Engineer: The target is a type III secretion system chaperone from Shewanella: MMRRFNLLVQELNNAYGIENMIHDEENSCWLTFNRNITVKLQYIDEGEQLTLLGIVGELPEVCNEKIALNLLHENFNWIGTGGGTLSVSPDNRKIYFGYIENIQTIDFVRLQNLLINFVGNCEKWQKYIMEMMNDGYAKVENKQSTEQFITLRG

The starting design is a 69-residue minibinder: RERIDGLPEDQTLESEEPFRLAENARLRVQTFVYEEDGRRIEVELRVTTEPAPDGTPLIDLELWRRVLN

Computed backbone of the complex, before any changes:
Amino acid sequence: MMRRFNLLVQELNNAYGIENMIHDEENSCWLTFNRNITVKLQYIDEGEQLTLLGIVGELPEVCNEKIALNLLHENFNWIGTGGGTLSVSPDNRKIYFGYIENIQTIDFVRLQNLLINFVGNCEKWQKYIMEMMNDGYAKVENKQSTEQFITLRG
Amino acid sequence: RERIDGLPEDQTLESEEPFRLAENARLRVQTFVYEEDGRRIEVELRVTTEPAPDGTPLIDLELWRRVLN
């Protein structure tokens, strides 16, 4: 299955004209989309999983409890995340949007569809998080249920 | 023609060619077609790639939707 990951990445490079892919390690790579969306593609041997992890914001150095609660509310029951998850790393203050799927069902067409929709969702989360922090509390919170997030599962 | 943020749910990709090169070698275009409410919908994916100063690939994605007659 590591070979399948490598072939998928090679197809992505060929299709998108990528010549200088940055590999963090043999089982992962980093891409930046639309100037602001940094995504890590990673293969995990346990369970043969492909993971996508996007950076969508950063917590302030003094963590606001309301911000954390809003992130938890948006994760509730898949409705707000379209099948992905919002999380905060234990090792830094970055806010991530993540998705995981078994790689055996992923051909290049599926990978491309998944990646496009994942990036689009990351852009929406980035905007949501930025507005929540800049508005200083309530205004953005009450309107988030109306945003259109794309289901990631095929 | 309108810009969209993602491919529609449950749609089958119908393009058999991976990408068509535009006049600018950094621009690649791929088309997806599907049916919605008895109408044919075209989605065009436009991909532009360039290296960042540190070598990281910078990828711009644009999706444009239109109804075909």
């Amino acid at each position: 299955m590591m070979r399948r990951f490598n072939l998928l990445v090679q197809e992505l490079n060929n299709a998108y004209g990528i010549e200088n892919m940055i590999h963090d390690e043999e089982n992962s790579c980093w891409l930046t989309f639309n100037r602001n969306i940094t995504v890590k593609l990673q293969y995990i041997d346990e369970g043969e999983q492909l993971t996508l992890l996007g950076i969508v914001g950063e917590l302030p150095e003094v963590c606001n409890e309301k911000i954390a609660l809003n992130l938890l509310h948006e994760n509730f029951n898949w409705i707000g995340t379209g099948g992905g998850t919002l999380s905060v790393s234990p090792d830094n203050r970055k806010i991530y949007f993540g998705y995981i799927e078994n790689i055996q069902t992923i051909d290049f067409v599926r990978l491309q569809n998944l990646l496009i929709n994942f990036v689009g969702n990351c852009e929406k989360w980035q905007k949501y998080i930025m507005e929540m922090m800049n508005d200083g509390y309530a205004k953005v919170e009450n309107k988030q249920s109306t945003e259109q997030f794309i289901t990631l599962r095929g | 023609r309108e810009r969209i943020d993602g491919l529609p749910e449950d749609q089958t990709l119908e393009s058999e060619e991976p990408f068509r090169l535009a006049e600018n070698a950094r621009l690649r275009v791929q088309t997806f077609v599907y049916e919605e409410d008895g109408r044919r919908i075209e989605v065009e994916l436009r991909v532009t790639t360039e290296p960042a100063p540190d070598g990281t690939p910078l990828i711009d994605l644009e999706l444009w939707r239109r109804v075909l007659n």

How does it sit?

Analyst: The binder's fourth strand forms backbone hydrogen bonds with target T32 and N34, while its I59 nestles against target I18, L31 and F33. Binder L7, L45, L61 and L63 cover I116 on a target helix. All structures and binding effects here are computed, not measured, and may be mistaken.

Engineer: How does R28->L + I59->S look for binding?

Analyst: Poor; predicted binding deteriorates sharply, and no reliable pose emerges. Binder R28 lay against target Y16 and G17, and I59 filled a hydrophobic patch. Small, polar serine probably leaves that patch unfilled, though either edit could contribute.

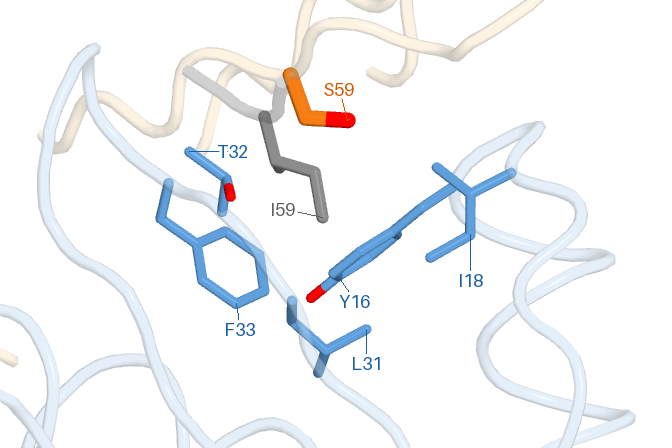
I59->S near target Y16, I18, L31 and F33, with the old side chain gray, the new one orange and target residues blue. Throughout, dashed lines are the polar contacts of just the one model drawn; the text follows the consensus of the predictions, so the two can differ.

Engineer: Would the L58->F + I59->E variant bind weaker than the parent sequence, or stronger?

Analyst: Much weaker, the predictions say, again without a trustworthy pose. Binder L58 rested on target T32. Its replacement may matter, but burying glutamate's charge in the greasy site of I59 seems the likelier problem.

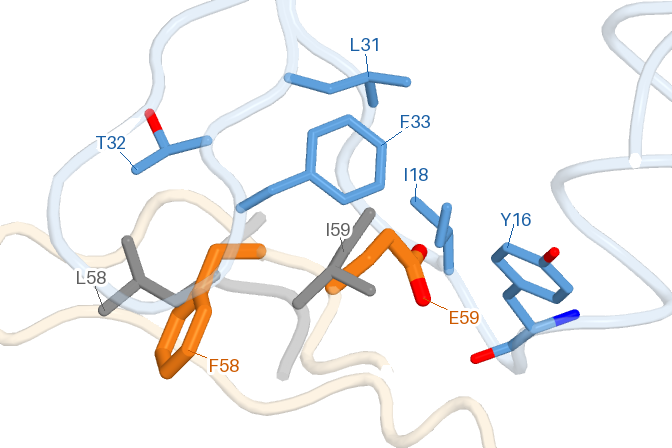
L58->F + I59->E, overlaid on the parent's pose near target I18, L31, T32 and F33.

Engineer: Would G6->F + L58->T likely compromise the binder's hold?

Analyst: Unlikely; the hold is predicted to tighten. Glycine hardly reached the target, whereas phenylalanine spreads across target N117, G120, N121, K124 and I150. Threonine only grazes target T32 and R35, and binder E50 gains a salt bridge to that arginine. The ring's added surface plausibly helps, though the edits aren't separated. Both join the parent sequence.

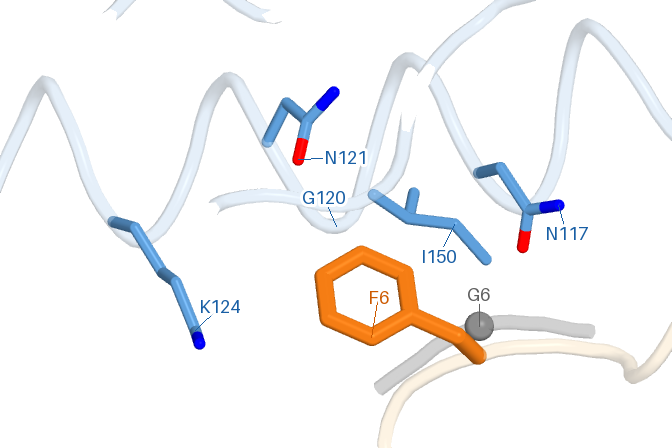
G6->F beside target N117, G120, N121, K124 and I150.

Engineer: How does F6->K + F32->T look?

Analyst: Poor; predicted binding deteriorates. Lysine keeps only target I150 from the ring's contacts, and binder position 32 loses its faint touch on target Q112. A flexible, charged chain probably substitutes badly for a flat ring here.

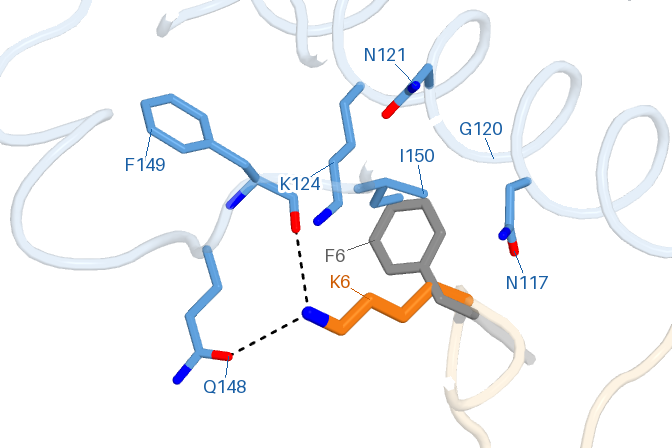
F6->K beside target N117, N121, K124 and I150.

Engineer: Would I59->L + L61->I bind weaker or stronger?

Analyst: Probably neither; the predictions are roughly equal, so the parent sequence stays. Binder L59 loses target L31 but keeps Y16, I18 and F33. Binder I61 still meets target F33, I116 and V119. Both swaps preserve size, hydrophobicity and the backbone bonds, which may explain the tolerance.

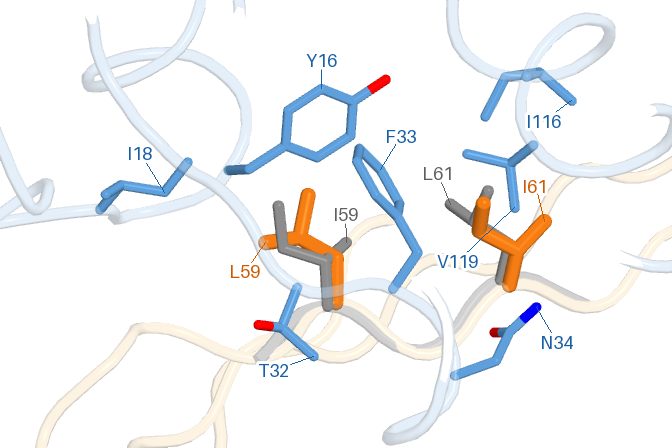
I59->L + L61->I among target Y16, I18, F33, I116 and V119.

Engineer: Would F6->V + E9->W compromise the hold?

Analyst: Yes, the modelled hold loosens. Valine retains only target N117 and I150. Where glutamate just brushed target R153, tryptophan lies against N113, N117, R153 and G154. That apparently cannot offset losing the ring at position 6 and binder E50's salt bridge.

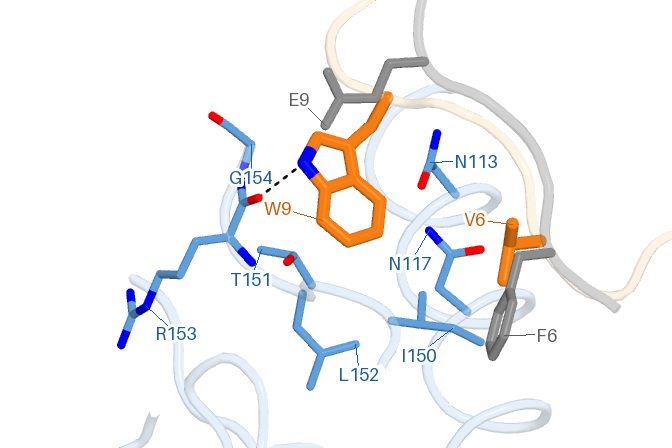
F6->V + E9->W near target N113, N117, I150, R153 and G154.

Engineer: How does F6->A + L45->M look?

Analyst: Very poor; predicted binding falls steeply. Methionine meets target I116 as leucine did, but alanine scarcely reaches target I116 and N117, vacating the ring's site. Binder D5 also ends up near target E123, where like charges may repel.

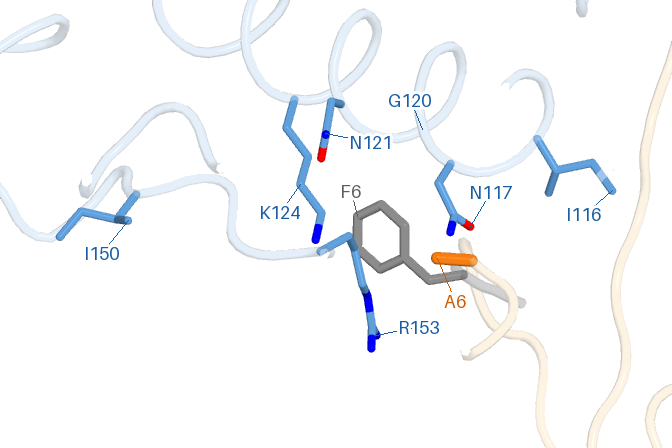
F6->A near target I116, N117, N121, K124 and I150.

Engineer: Would L45->T + I59->F bind weaker or stronger?

Analyst: Weaker, by prediction. The shorter threonine nearly loses target I116. Phenylalanine keeps isoleucine's partners and backbone bonds, so the thinner cover on that helix may be responsible, although an awkward fit of the ring remains possible.

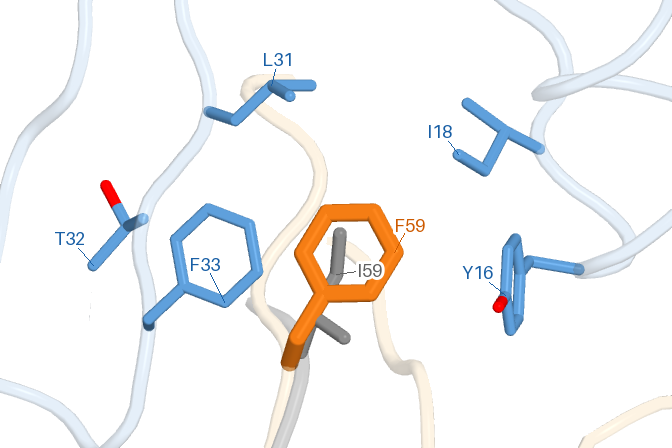
I59->F among target Y16, I18, L31 and F33.

Engineer: Would D5->L + I59->H compromise the hold?

Analyst: Yes, severely in the prediction, which finds no dependable pose. Binder D5 only skimmed target G120 and K124, so suspicion falls on histidine. Like serine and glutamate, it brings polar atoms to a hydrophobic patch.

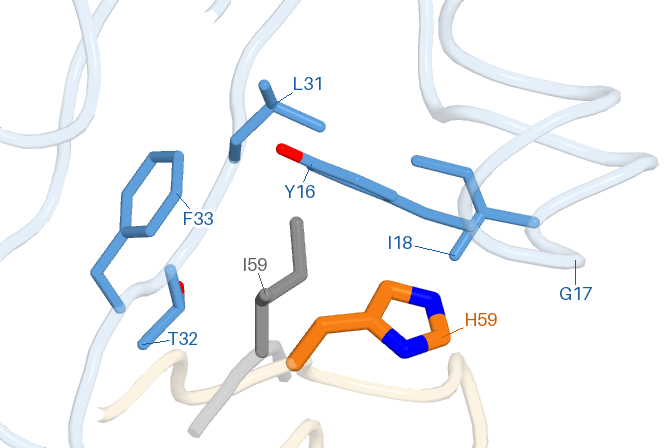
I59->H, overlaid on the parent's pose near target Y16, I18, L31 and F33.

Engineer: How does P51->R + A52->L look?

Analyst: Promising; predicted binding improves. Neither old residue had a lasting target contact. Arginine now brushes target E19 and N20, while leucine leans on target R35, whose long side chain offers nonpolar surface. Binder T58 gains a hydrogen bond to the target backbone at R35, and binder D60 at N34 and R35. The pair may settle this edge of the sheet, and both are carried forward.

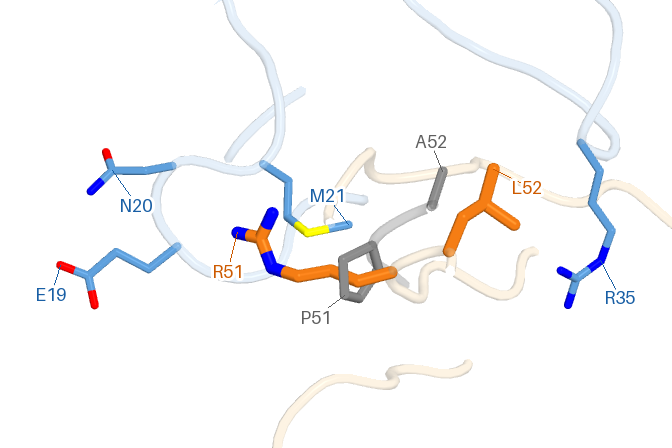
P51->R + A52->L near target E19, N20 and R35.

Engineer: Would L7->I + V47->A bind weaker or stronger?

Analyst: Weaker, the model suggests, though the contacts explain little. Binder I7 keeps target N113 and I116 and the backbone bond to N117, and binder A47 still meets target Y16. Alanine may cover that ring less fully, and binder L61 loses target V119.

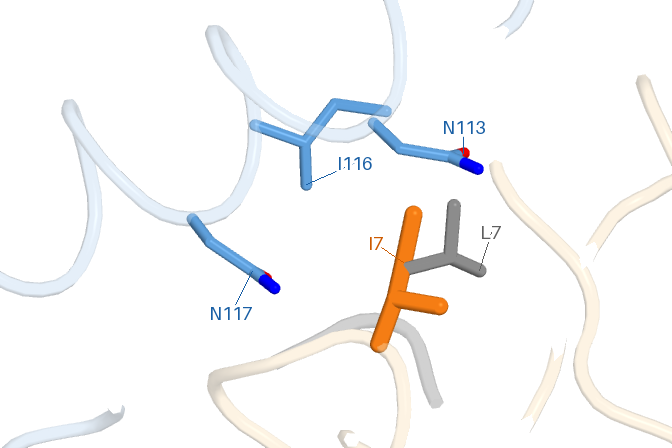
L7->I beside target N113, I116 and N117.

Engineer: Would A25->G + P57->A compromise the hold?

Analyst: Unlikely; the predicted hold stays about the same. Binder position 25 loses a glancing contact with target I18, and position 57 trades packing on target M21 for a light touch on T32. Both look peripheral, and neither edit is kept.

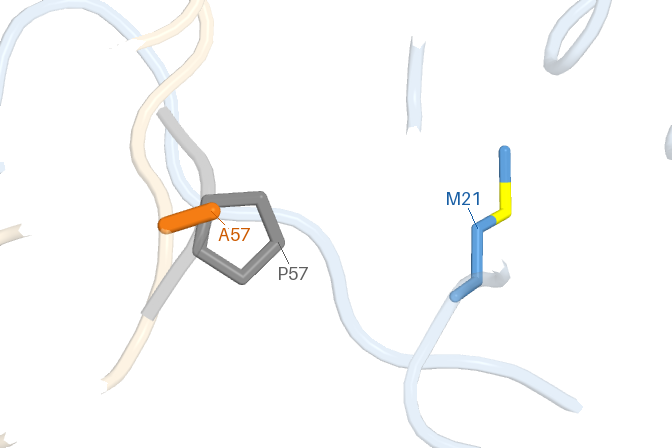
P57->A near target M21.

Engineer: How does F6->Y + F19->M look?

Analyst: Promising; computed binding improves. Tyrosine keeps the ring's packing, and its hydroxyl suits the polar surroundings: the residue now hydrogen-bonds to target N121 and the backbone of Q148. Methionine settles on target A15 and Y16, which binder F19 was no longer steadily touching. Binder D10 also gains a salt bridge to target R110. Either edit could be responsible, and both enter the parent sequence.

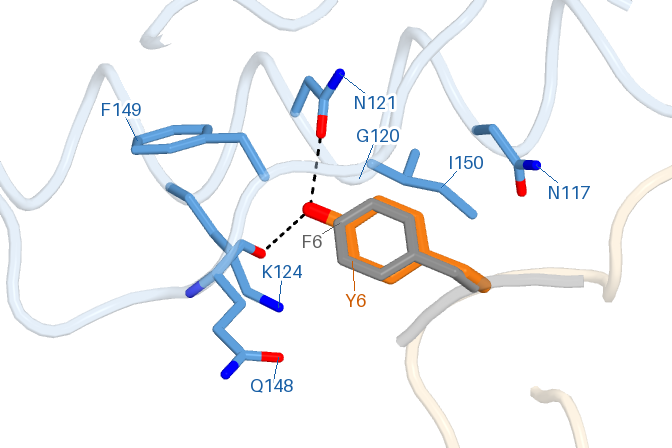
F6->Y beside target N117, N121, K124, Q148 and I150.

Engineer: Would Y6->T + L13->F bind weaker or stronger?

Analyst: Weaker, as modelled. Threonine keeps target N117, G120 and I150 but loses tyrosine's hydrogen bonds, probably for lack of reach. Binder position 13, which only grazed target V109, now meets target I116 and bonds through the backbone with N113. However, the salt bridges from binder D5 to target K124 and binder D10 to target R110 disappear.

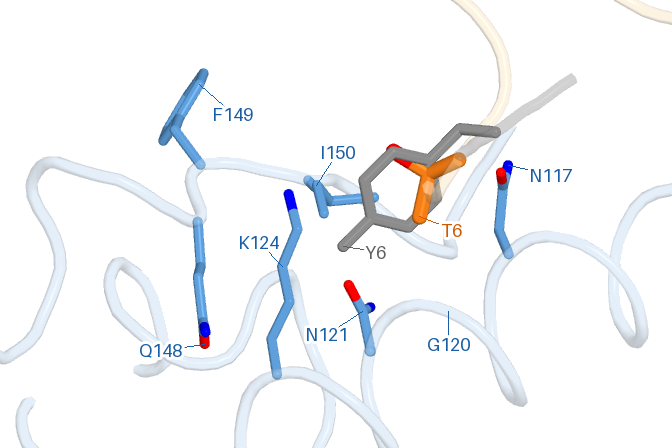
Y6->T near target N117, G120, N121, Q148 and I150.

Engineer: Would Y6->T + E50->R compromise the hold?

Analyst: Yes, heavily, according to the prediction. Threonine holds only target N117 and I150, and the same salt bridges vanish. Binder position 50 also goes from pairing with target R35 to placing a positive charge beside it, which plausibly deepens the loss.

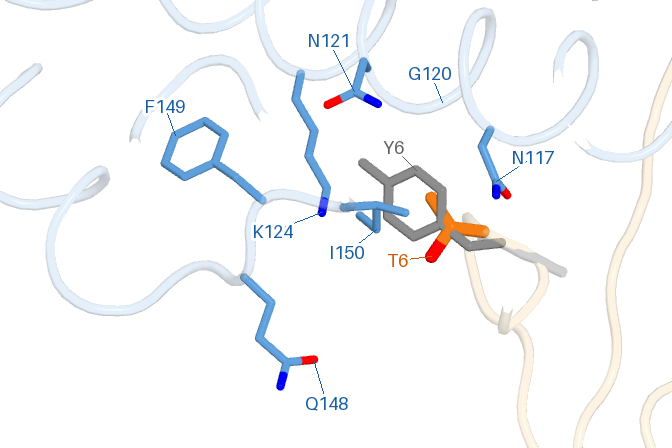
Y6->T near target N117, N121, K124 and I150.

Engineer: How does D5->S + Y6->T look?

Analyst: Poor; predicted binding deteriorates. Neutral serine cannot keep aspartate's salt bridge to target K124, and threonine meets only target N117 and G120. Binder D10 again parts from target R110, suggesting that tyrosine helps position the surrounding loop.

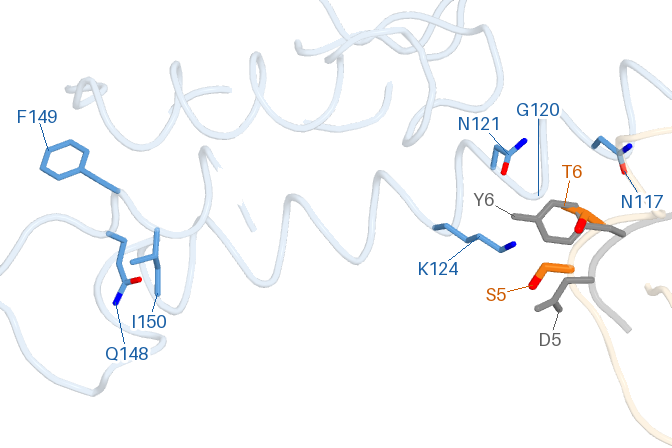
D5->S + Y6->T near target N117, G120, N121 and K124.

Engineer: Which design comes out best?

Analyst: The one carrying G6->Y + F19->M + P51->R + A52->L + L58->T, with a confidently modelled interface and far better predicted binding than the start: RERIDYLPEDQTLESEEPMRLAENARLRVQTFVYEEDGRRIEVELRVTTERLPDGTPTIDLELWRRVLN

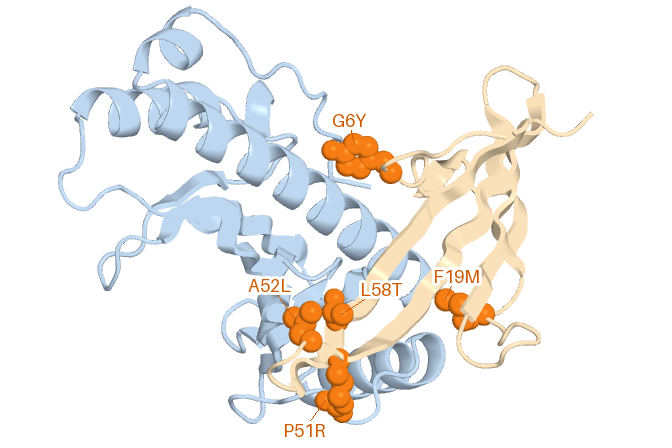
The final complex, with the target pale blue, the binder pale orange and side chains that differ from the start as orange spheres.

Engineer: What does this target want from a binder?

Analyst: The predictions favor a strand paired with the target backbone at T32 and N34, with isoleucine or leucine at binder positions 59 and 61 against target F33 and its neighbors. They favor an aromatic ring at binder position 6, with tyrosine adding bonds to target N121 and Q148.

Paired edits make the supporting roles less certain. The best design covers target I116 with binder L7 and L45, target Y16 with binder M19 and V47, and target R35 with binder L52. Its acidic D5 and D10 meet target K124 and R110, while its E50 and D60 meet target R35.

The predictions argue against polar or charged residues at binder position 59, small or flexible replacements for the ring at 6, and probably a positive charge at 50 or shorter side chains at 45 and 47.